# Reshaping a minibinder for a Selenomonas protein

The target is the dATP/dGTP diphosphohydrolase N-terminal domain-containing protein from Selenomonas.

Target sequence, possibly a single domain: MEQQKYPQDEEQNEYRYISASWLDEIAKGLTKGAAKHPGETWRTIPSDEHLSRAMRHINLYRLGDRSEPHIINASMRLMMAFCTTRNEEVMDMLGLSYEEAESK

Starting minibinder: PPEFELSPEEESLVELYLRAFRLAGSPSEYARMSEEELKRLVRRDPQALDRIADEAVRAVAAAR

All structures and outcomes here are computational predictions, not measurements.

## E9P

The binder's Glu9, in helix 1, rests against the target's Thr41 and Thr44. The E9P variant is predicted to gain binding strength over the starting design, and becomes the template for further changes.

Pro9 meets target Gly39 and Arg43, while binder Ser7 moves its hydrogen bond from Gly39's backbone to Glu40. Proline often suits the start of a helix, and may settle this end against the target.

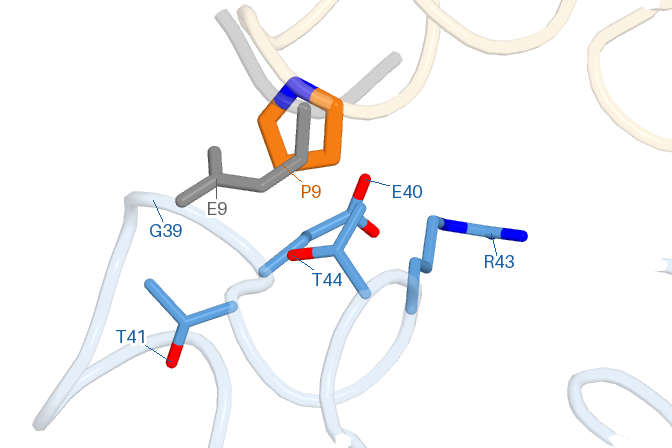
E9P beside target Gly39, Glu40, Thr41, Arg43 and Thr44, with the old side chain gray, the new one orange and target residues blue. Here and below, any dashes link polar atoms that lie close in one sampled model; the discussion ignores those that don't recur across predictions.

## L13A+R19Q

In binder helix 1, Leu13 lies against target Arg43, and Arg19 grazes target Leu96. Predicted binding drops after L13A+R19Q, so the template stays.

Ala13 has no steady contact, and Gln19 only brushes target Leu94, Leu96 and Lys104. Losing leucine's greasy cover over the Arg43 side chain could be the cost, though the changes are not separated.

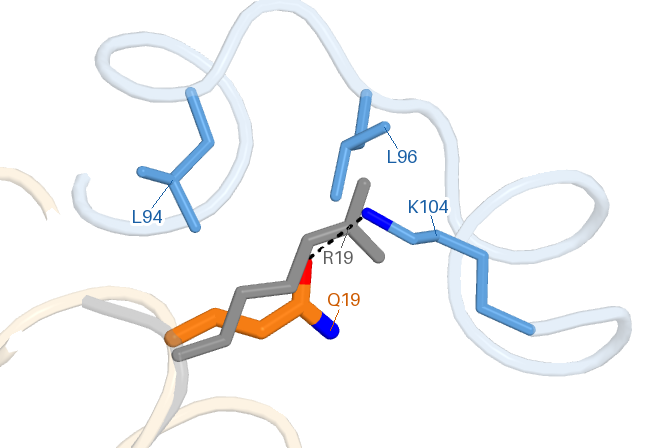
R19Q with target Leu94, Leu96 and Lys104.

## A53K

The binder's Ala53, in helix 3, sits against target Arg86. The A53K variant probably binds far worse, as the model cannot place it reliably, and it is dropped.

A long, positive lysine would likely crowd and repel the arginine that alanine fits beside.

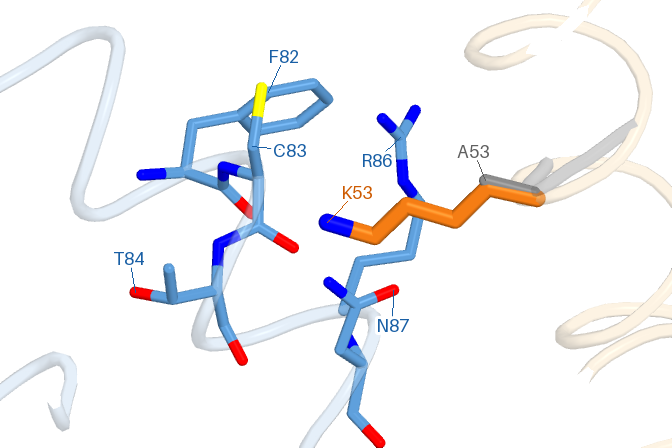
A53K laid onto the template's pose, near target Phe82, Cys83, Thr84, Arg86 and Asn87.

## R19G

This design changes only the binder's Arg19, which skims target Leu96. With R19G in place, predicted binding is about the same, and the template keeps arginine.

Gly19 just reaches target Leu94. The side chain here seems to contribute little, which casts more suspicion on L13A in the earlier pair.

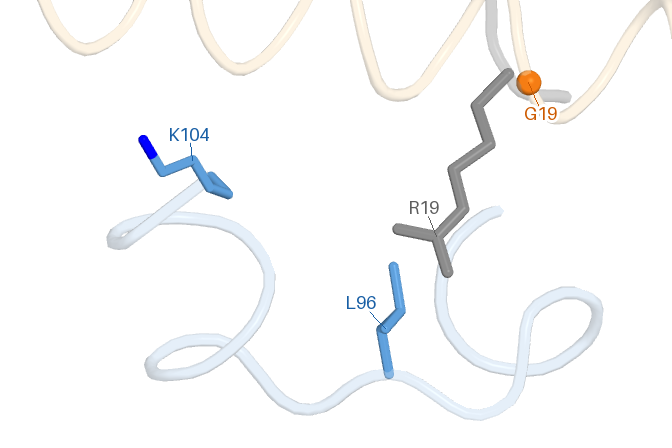
R19G with target Leu96 and Lys104.

## S12V

Ser12, in binder helix 1, has no steady partner on the target. The modelled interaction benefits from S12V, which joins the template.

Val12 nestles against target Tyr98 and Glu102. Its branched, nonpolar side chain probably covers surface that serine left unused.

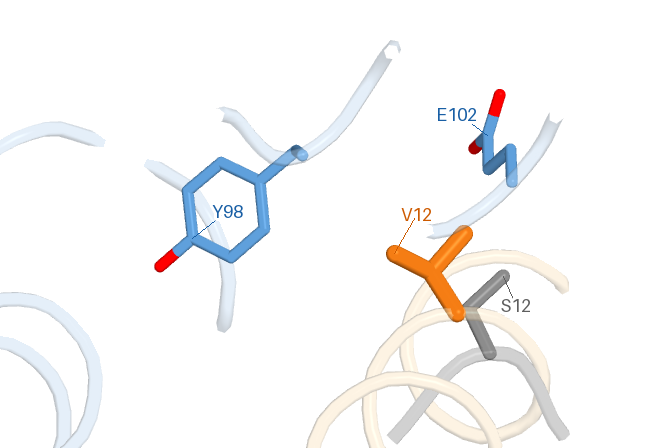
S12V with target Tyr98 and Glu102.

## E15P

The binder's Glu15, midway along helix 1, touches target Lys104. Carrying E15P, the binder is expected to attach much less firmly, and the change is discarded.

Pro15 makes no steady contact, and binder Ser7 loses its hydrogen bond to target Glu40. Proline cannot donate the backbone hydrogen bond needed in mid-helix, so it may distort the helix.

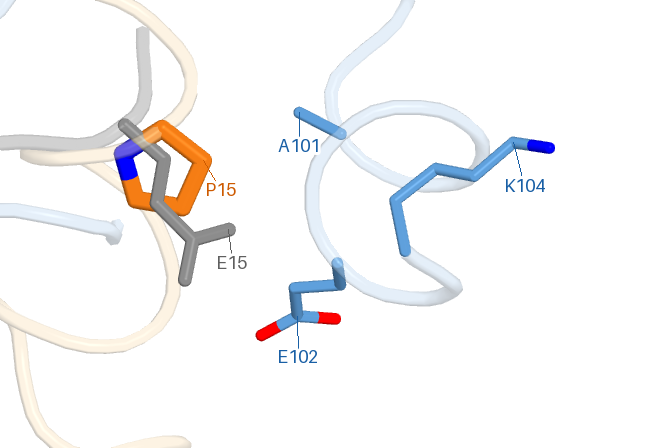
E15P with target Ala101, Glu102 and Lys104.

## V12E+E35I

Binder Val12 contacts target Tyr98 and Glu102, while Glu35, in binder helix 2, forms a salt bridge with target Lys104. The V12E+E35I variant loses a great deal of predicted strength against the template and is set aside.

Glu12 merely grazes target Thr44, and Ile35 has no steady partner. An acid near target Glu102 is a plausible problem, but the salt bridge disappears too, so the blame is uncertain.

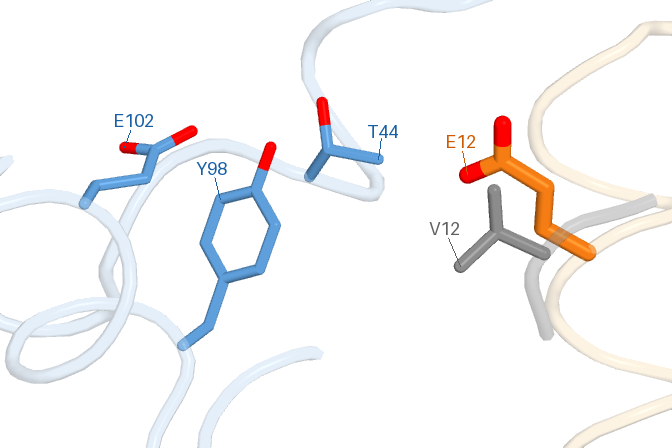
V12E with target Thr44, Tyr98 and Glu102.

## R58D

Arg58, in binder helix 3, makes no lasting contact with the target. Predicted binding falls sharply after R58D, with no dependable placement for the binder, so arginine stays.

The contacts do not explain this. Aspartate is a poor helix former and reverses the charge, so it may unsettle the binder itself.

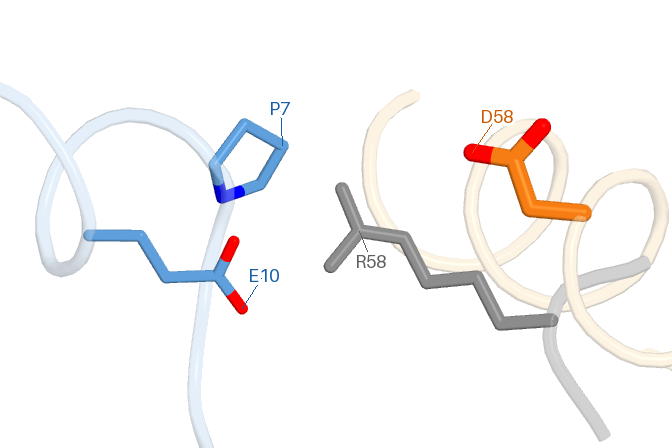
R58D laid onto the template's pose, with the target's Pro7 and Glu10.

## A20F

Ala20, in binder helix 1, lightly touches target Val90 and Leu94. The A20F variant is predicted to bind far worse and is not kept.

The model finds no convincing arrangement for the complex. Although these neighbours are hydrophobic, there is probably too little room for an aromatic ring.

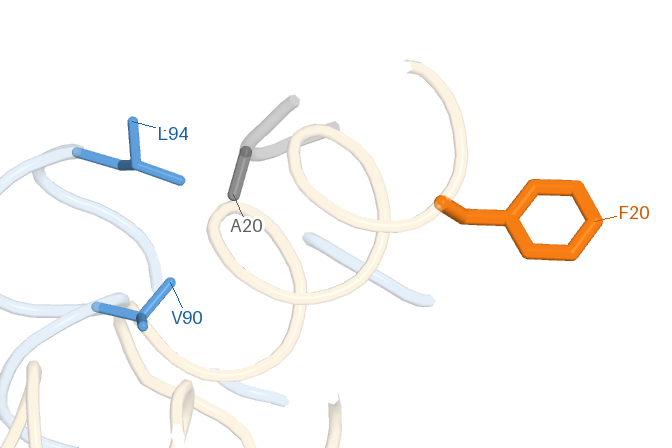
A20F laid onto the template's pose, with target Val90 and Leu94.

## P9I+E55D

Binder Pro9 meets target Gly39 and Arg43, while Glu55, in binder helix 3, has no steady target contact. With P9I+E55D, modelled binding is much weaker, and the template stands.

Ile9 reaches target Thr41, Arg43 and Thr44, but binder Ser7 lets go of Glu40 and binder Glu10 loses its packing against Arg43. Asp55 stays out of contact. Either a shifted start to helix 1 or a less stable helix 3 could be responsible.

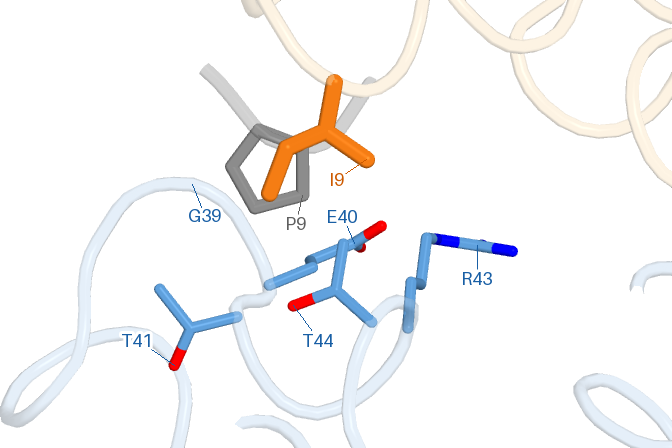
P9I with target Gly39, Glu40, Thr41, Arg43 and Thr44.

## E15R+E35L

The binder's Glu15 and Glu35 both engage target Lys104, the latter through a salt bridge. The predicted interaction benefits from E15R+E35L, and both changes enter the template.

Arg15 lies against target Glu102, while Leu35 has no steady contact. Removing two acids may suit this glutamate-rich stretch of the target, though neither change can claim the gain alone. The salt bridge appears dispensable, making V12E the likelier problem in V12E+E35I.

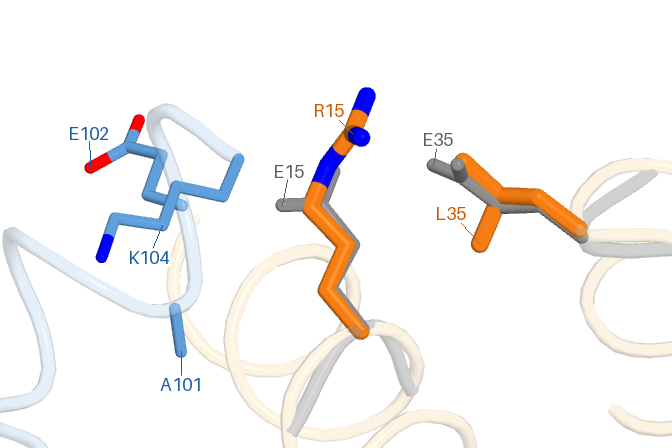
E15R+E35L with target Ala101, Glu102 and Lys104.

## L16M+V57T

Leu16, in binder helix 1, fits against target Val90, Met91 and Ala101. Val57, in binder helix 3, meets target Arg86, Glu89 and Val90. Carrying L16M+V57T, the binder is expected to hold less firmly, so neither change is kept.

Met16 trades Val90 for Asn87, and Thr57 retains only Arg86. Both withdraw from target Val90, which may loosen the hydrophobic centre of the interface.

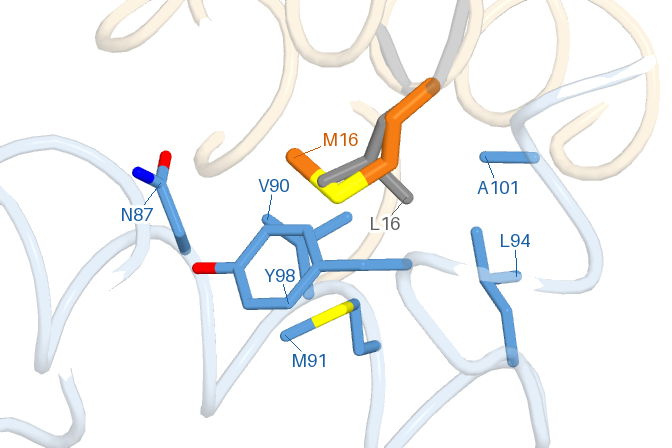
L16M with target Asn87, Val90, Met91, Leu94, Tyr98 and Ala101.

## L16R+V60M

This design changes binder Leu16, again facing target Val90, Met91 and Ala101, and binder Val60, which lies in helix 3 against target Val90, Met93 and Leu94. The L16R+V60M variant loses much of the template's predicted strength and is dropped.

Arg16 hydrogen-bonds to target Asn87, but Met60 keeps only Met93, and binder Val12 and Leu13 both lose target Tyr98. A new salt bridge from binder Asp54 to target Arg86 does not compensate. Putting a charge among greasy residues and disturbing valine's fit could both hurt.

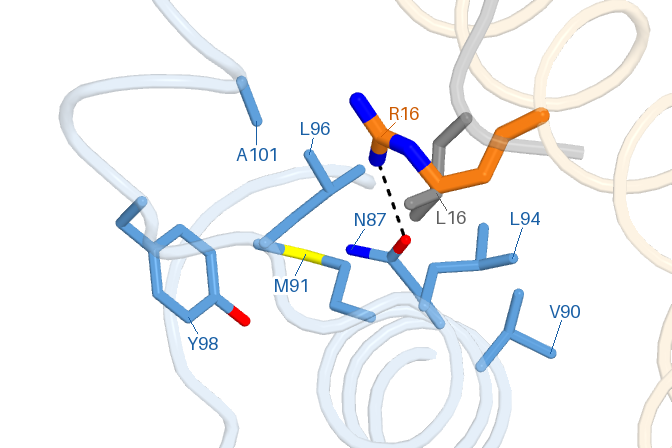
L16R with target Asn87, Val90, Met91, Leu94, Leu96, Tyr98 and Ala101.

## E10D+V60M

Glu10, in binder helix 1, forms a salt bridge with target Arg43 despite lying near the like-charged Glu40. Binder Val60 touches target Val90, Met93 and Leu94. Predicted binding is greatly reduced after E10D+V60M, leaving the template unchanged.

No trustworthy complex emerges. The shorter aspartate may not reach Arg43, and V60M has now featured in two large losses, although never alone.

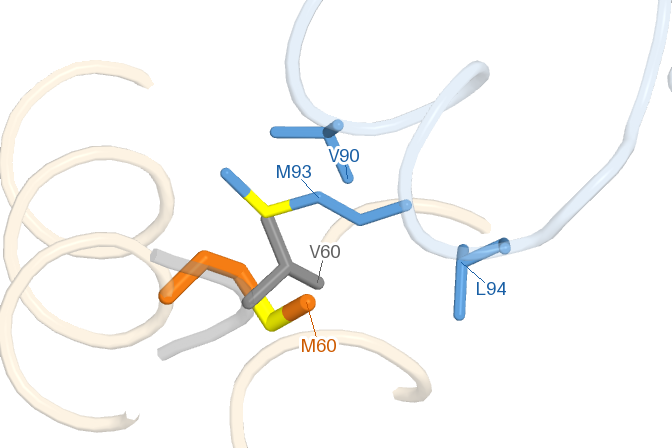
V60M with target Val90, Met93 and Leu94.

## R15V+V57P

Binder Arg15 rests on target Glu102, and binder Val57 on target Arg86, Glu89 and Val90. The R15V+V57P variant probably binds worse in the model and is not carried forward.

Val15 only brushes target Ala101 and Glu102, while Pro57 keeps Arg86 and Val90. Binder Tyr17 loses its packing against target Asn87, as does binder Ala53 against Arg86. Proline may strain helix 3, though valine could contribute to the loss.

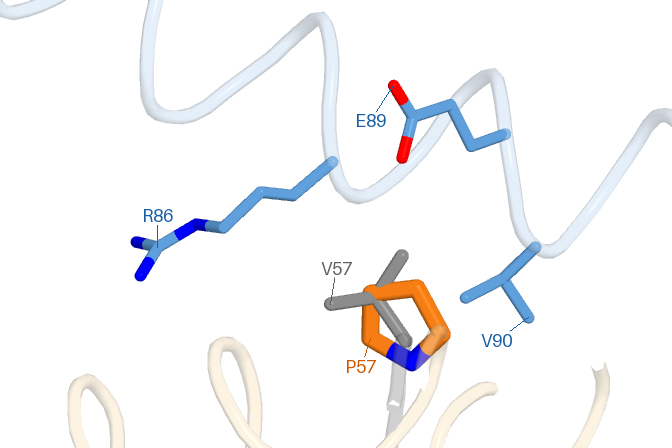
V57P with target Arg86, Glu89 and Val90.

## R15N

Here the binder's Arg15, against target Glu102, changes alone. With R15N in place, computed binding is about the same, so the template retains arginine.

Asn15 hydrogen-bonds to the backbone of target Ala101. A positive charge therefore seems unnecessary here, since a neutral polar group serves as well.

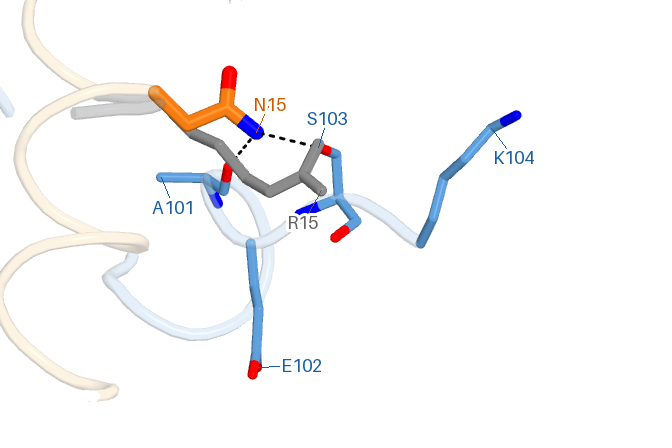
R15N with target Ala101, Glu102, Ser103 and Lys104.

## L16Q+A56M

Binder Leu16 contacts target Val90, Met91 and Ala101, while Ala56, in binder helix 3, skims Val90. The predicted interaction suffers badly with L16Q+A56M, and the pair is discarded.

The binder's position becomes uncertain. Glutamine brings a polar amide to a greasy patch and methionine adds bulk nearby, so either might disrupt the fit.

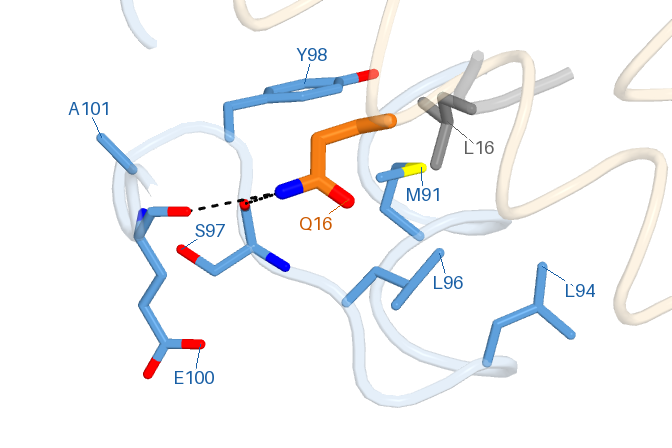
L16Q with target Met91, Leu94, Leu96, Ser97, Tyr98, Glu100 and Ala101.

## F4R+V57A

Phe4, in the binder's opening loop, has no steady target contact, while binder Val57 meets target Arg86, Glu89 and Val90. Carrying F4R+V57A, the binder is expected to attach more firmly, and this becomes the template.

Arg4 also lacks a partner, Ala57 touches only Arg86, and binder Leu13 gains target Thr44 as binder Ala53 loses Arg86. These contacts do not readily explain the gain. Alanine favors helices more than valine, threonine or proline does, but Arg4 could matter too. Since Thr57 had the same lone contact, losing Val90 at this position seems insufficient to explain the L16M+V57T result.

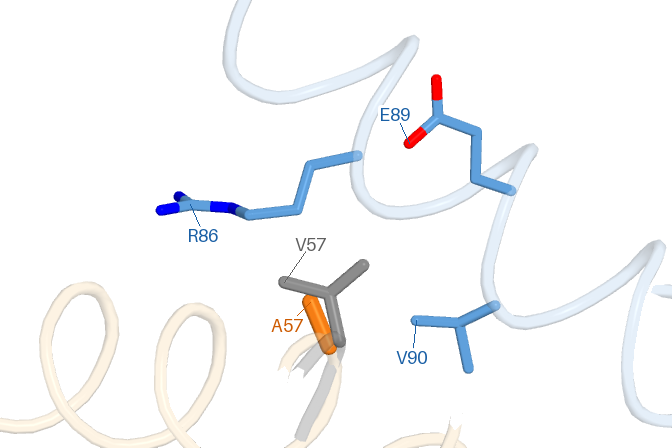
V57A with target Arg86, Glu89 and Val90.

## A61V

Ala61, near the end of binder helix 3, grazes target Met93. The A61V variant keeps roughly the template's predicted strength and is not adopted.

Val61 touches Met93 just as lightly, suggesting that extra bulk at this edge buries little.

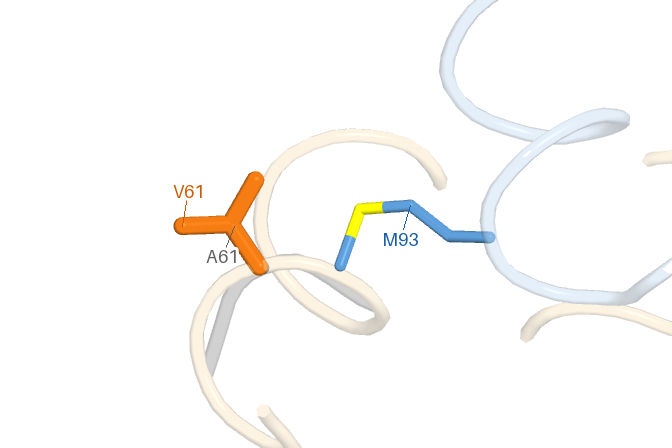
A61V with target Met93.

## What this target wants

The best design combines F4R+E9P+S12V+E15R+E35L+V57A. It has a confidently modelled interface and is predicted to bind far better than the starting design.

Final sequence: PPERELSPPEEVLVRLYLRAFRLAGSPSEYARMSLEELKRLVRRDPQALDRIADEAARAVAAAR

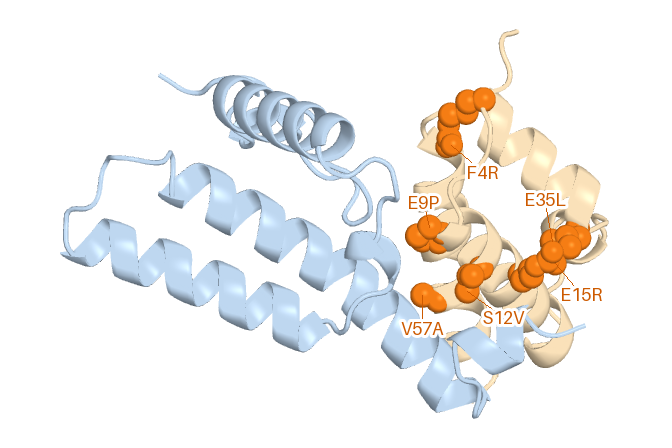
The final complex, with the target pale blue, the binder pale orange and side chains that differ from the start as orange spheres.

The predictions favor two binder helices presenting well-fitted hydrophobic side chains. Binder Leu16 and Val60 cover the target patch formed by Val90, Met91, Met93 and Leu94, with Leu23 also reaching Leu94. Binder Val12 and Leu13 extend the contact to target Tyr98, and Leu13 and Leu49 lie against Arg43. Every design replacing Leu13, Leu16 or Val60 fares worse, though always with a second change present.

Around this core, the model retains salt bridges from binder Glu10 to target Arg43 and from binder Asp50 to target Arg86, plus hydrogen bonds from binder Ser7 to target Glu40 and from binder Tyr17 to target Asn87. It favors proline at binder position 9, a polar or positive residue at 15, and alanine at 20, 53 and, tentatively, 57. Positions 19 and 61 look more forgiving.

The predictions argue against proline in mid-helix, bulk at binder positions 20 and 53, a positive charge facing target Arg86, and probably an acid at position 12 or polar groups at 16. They also favor keeping binder Arg58, a reminder that a residue can matter without steadily touching the target.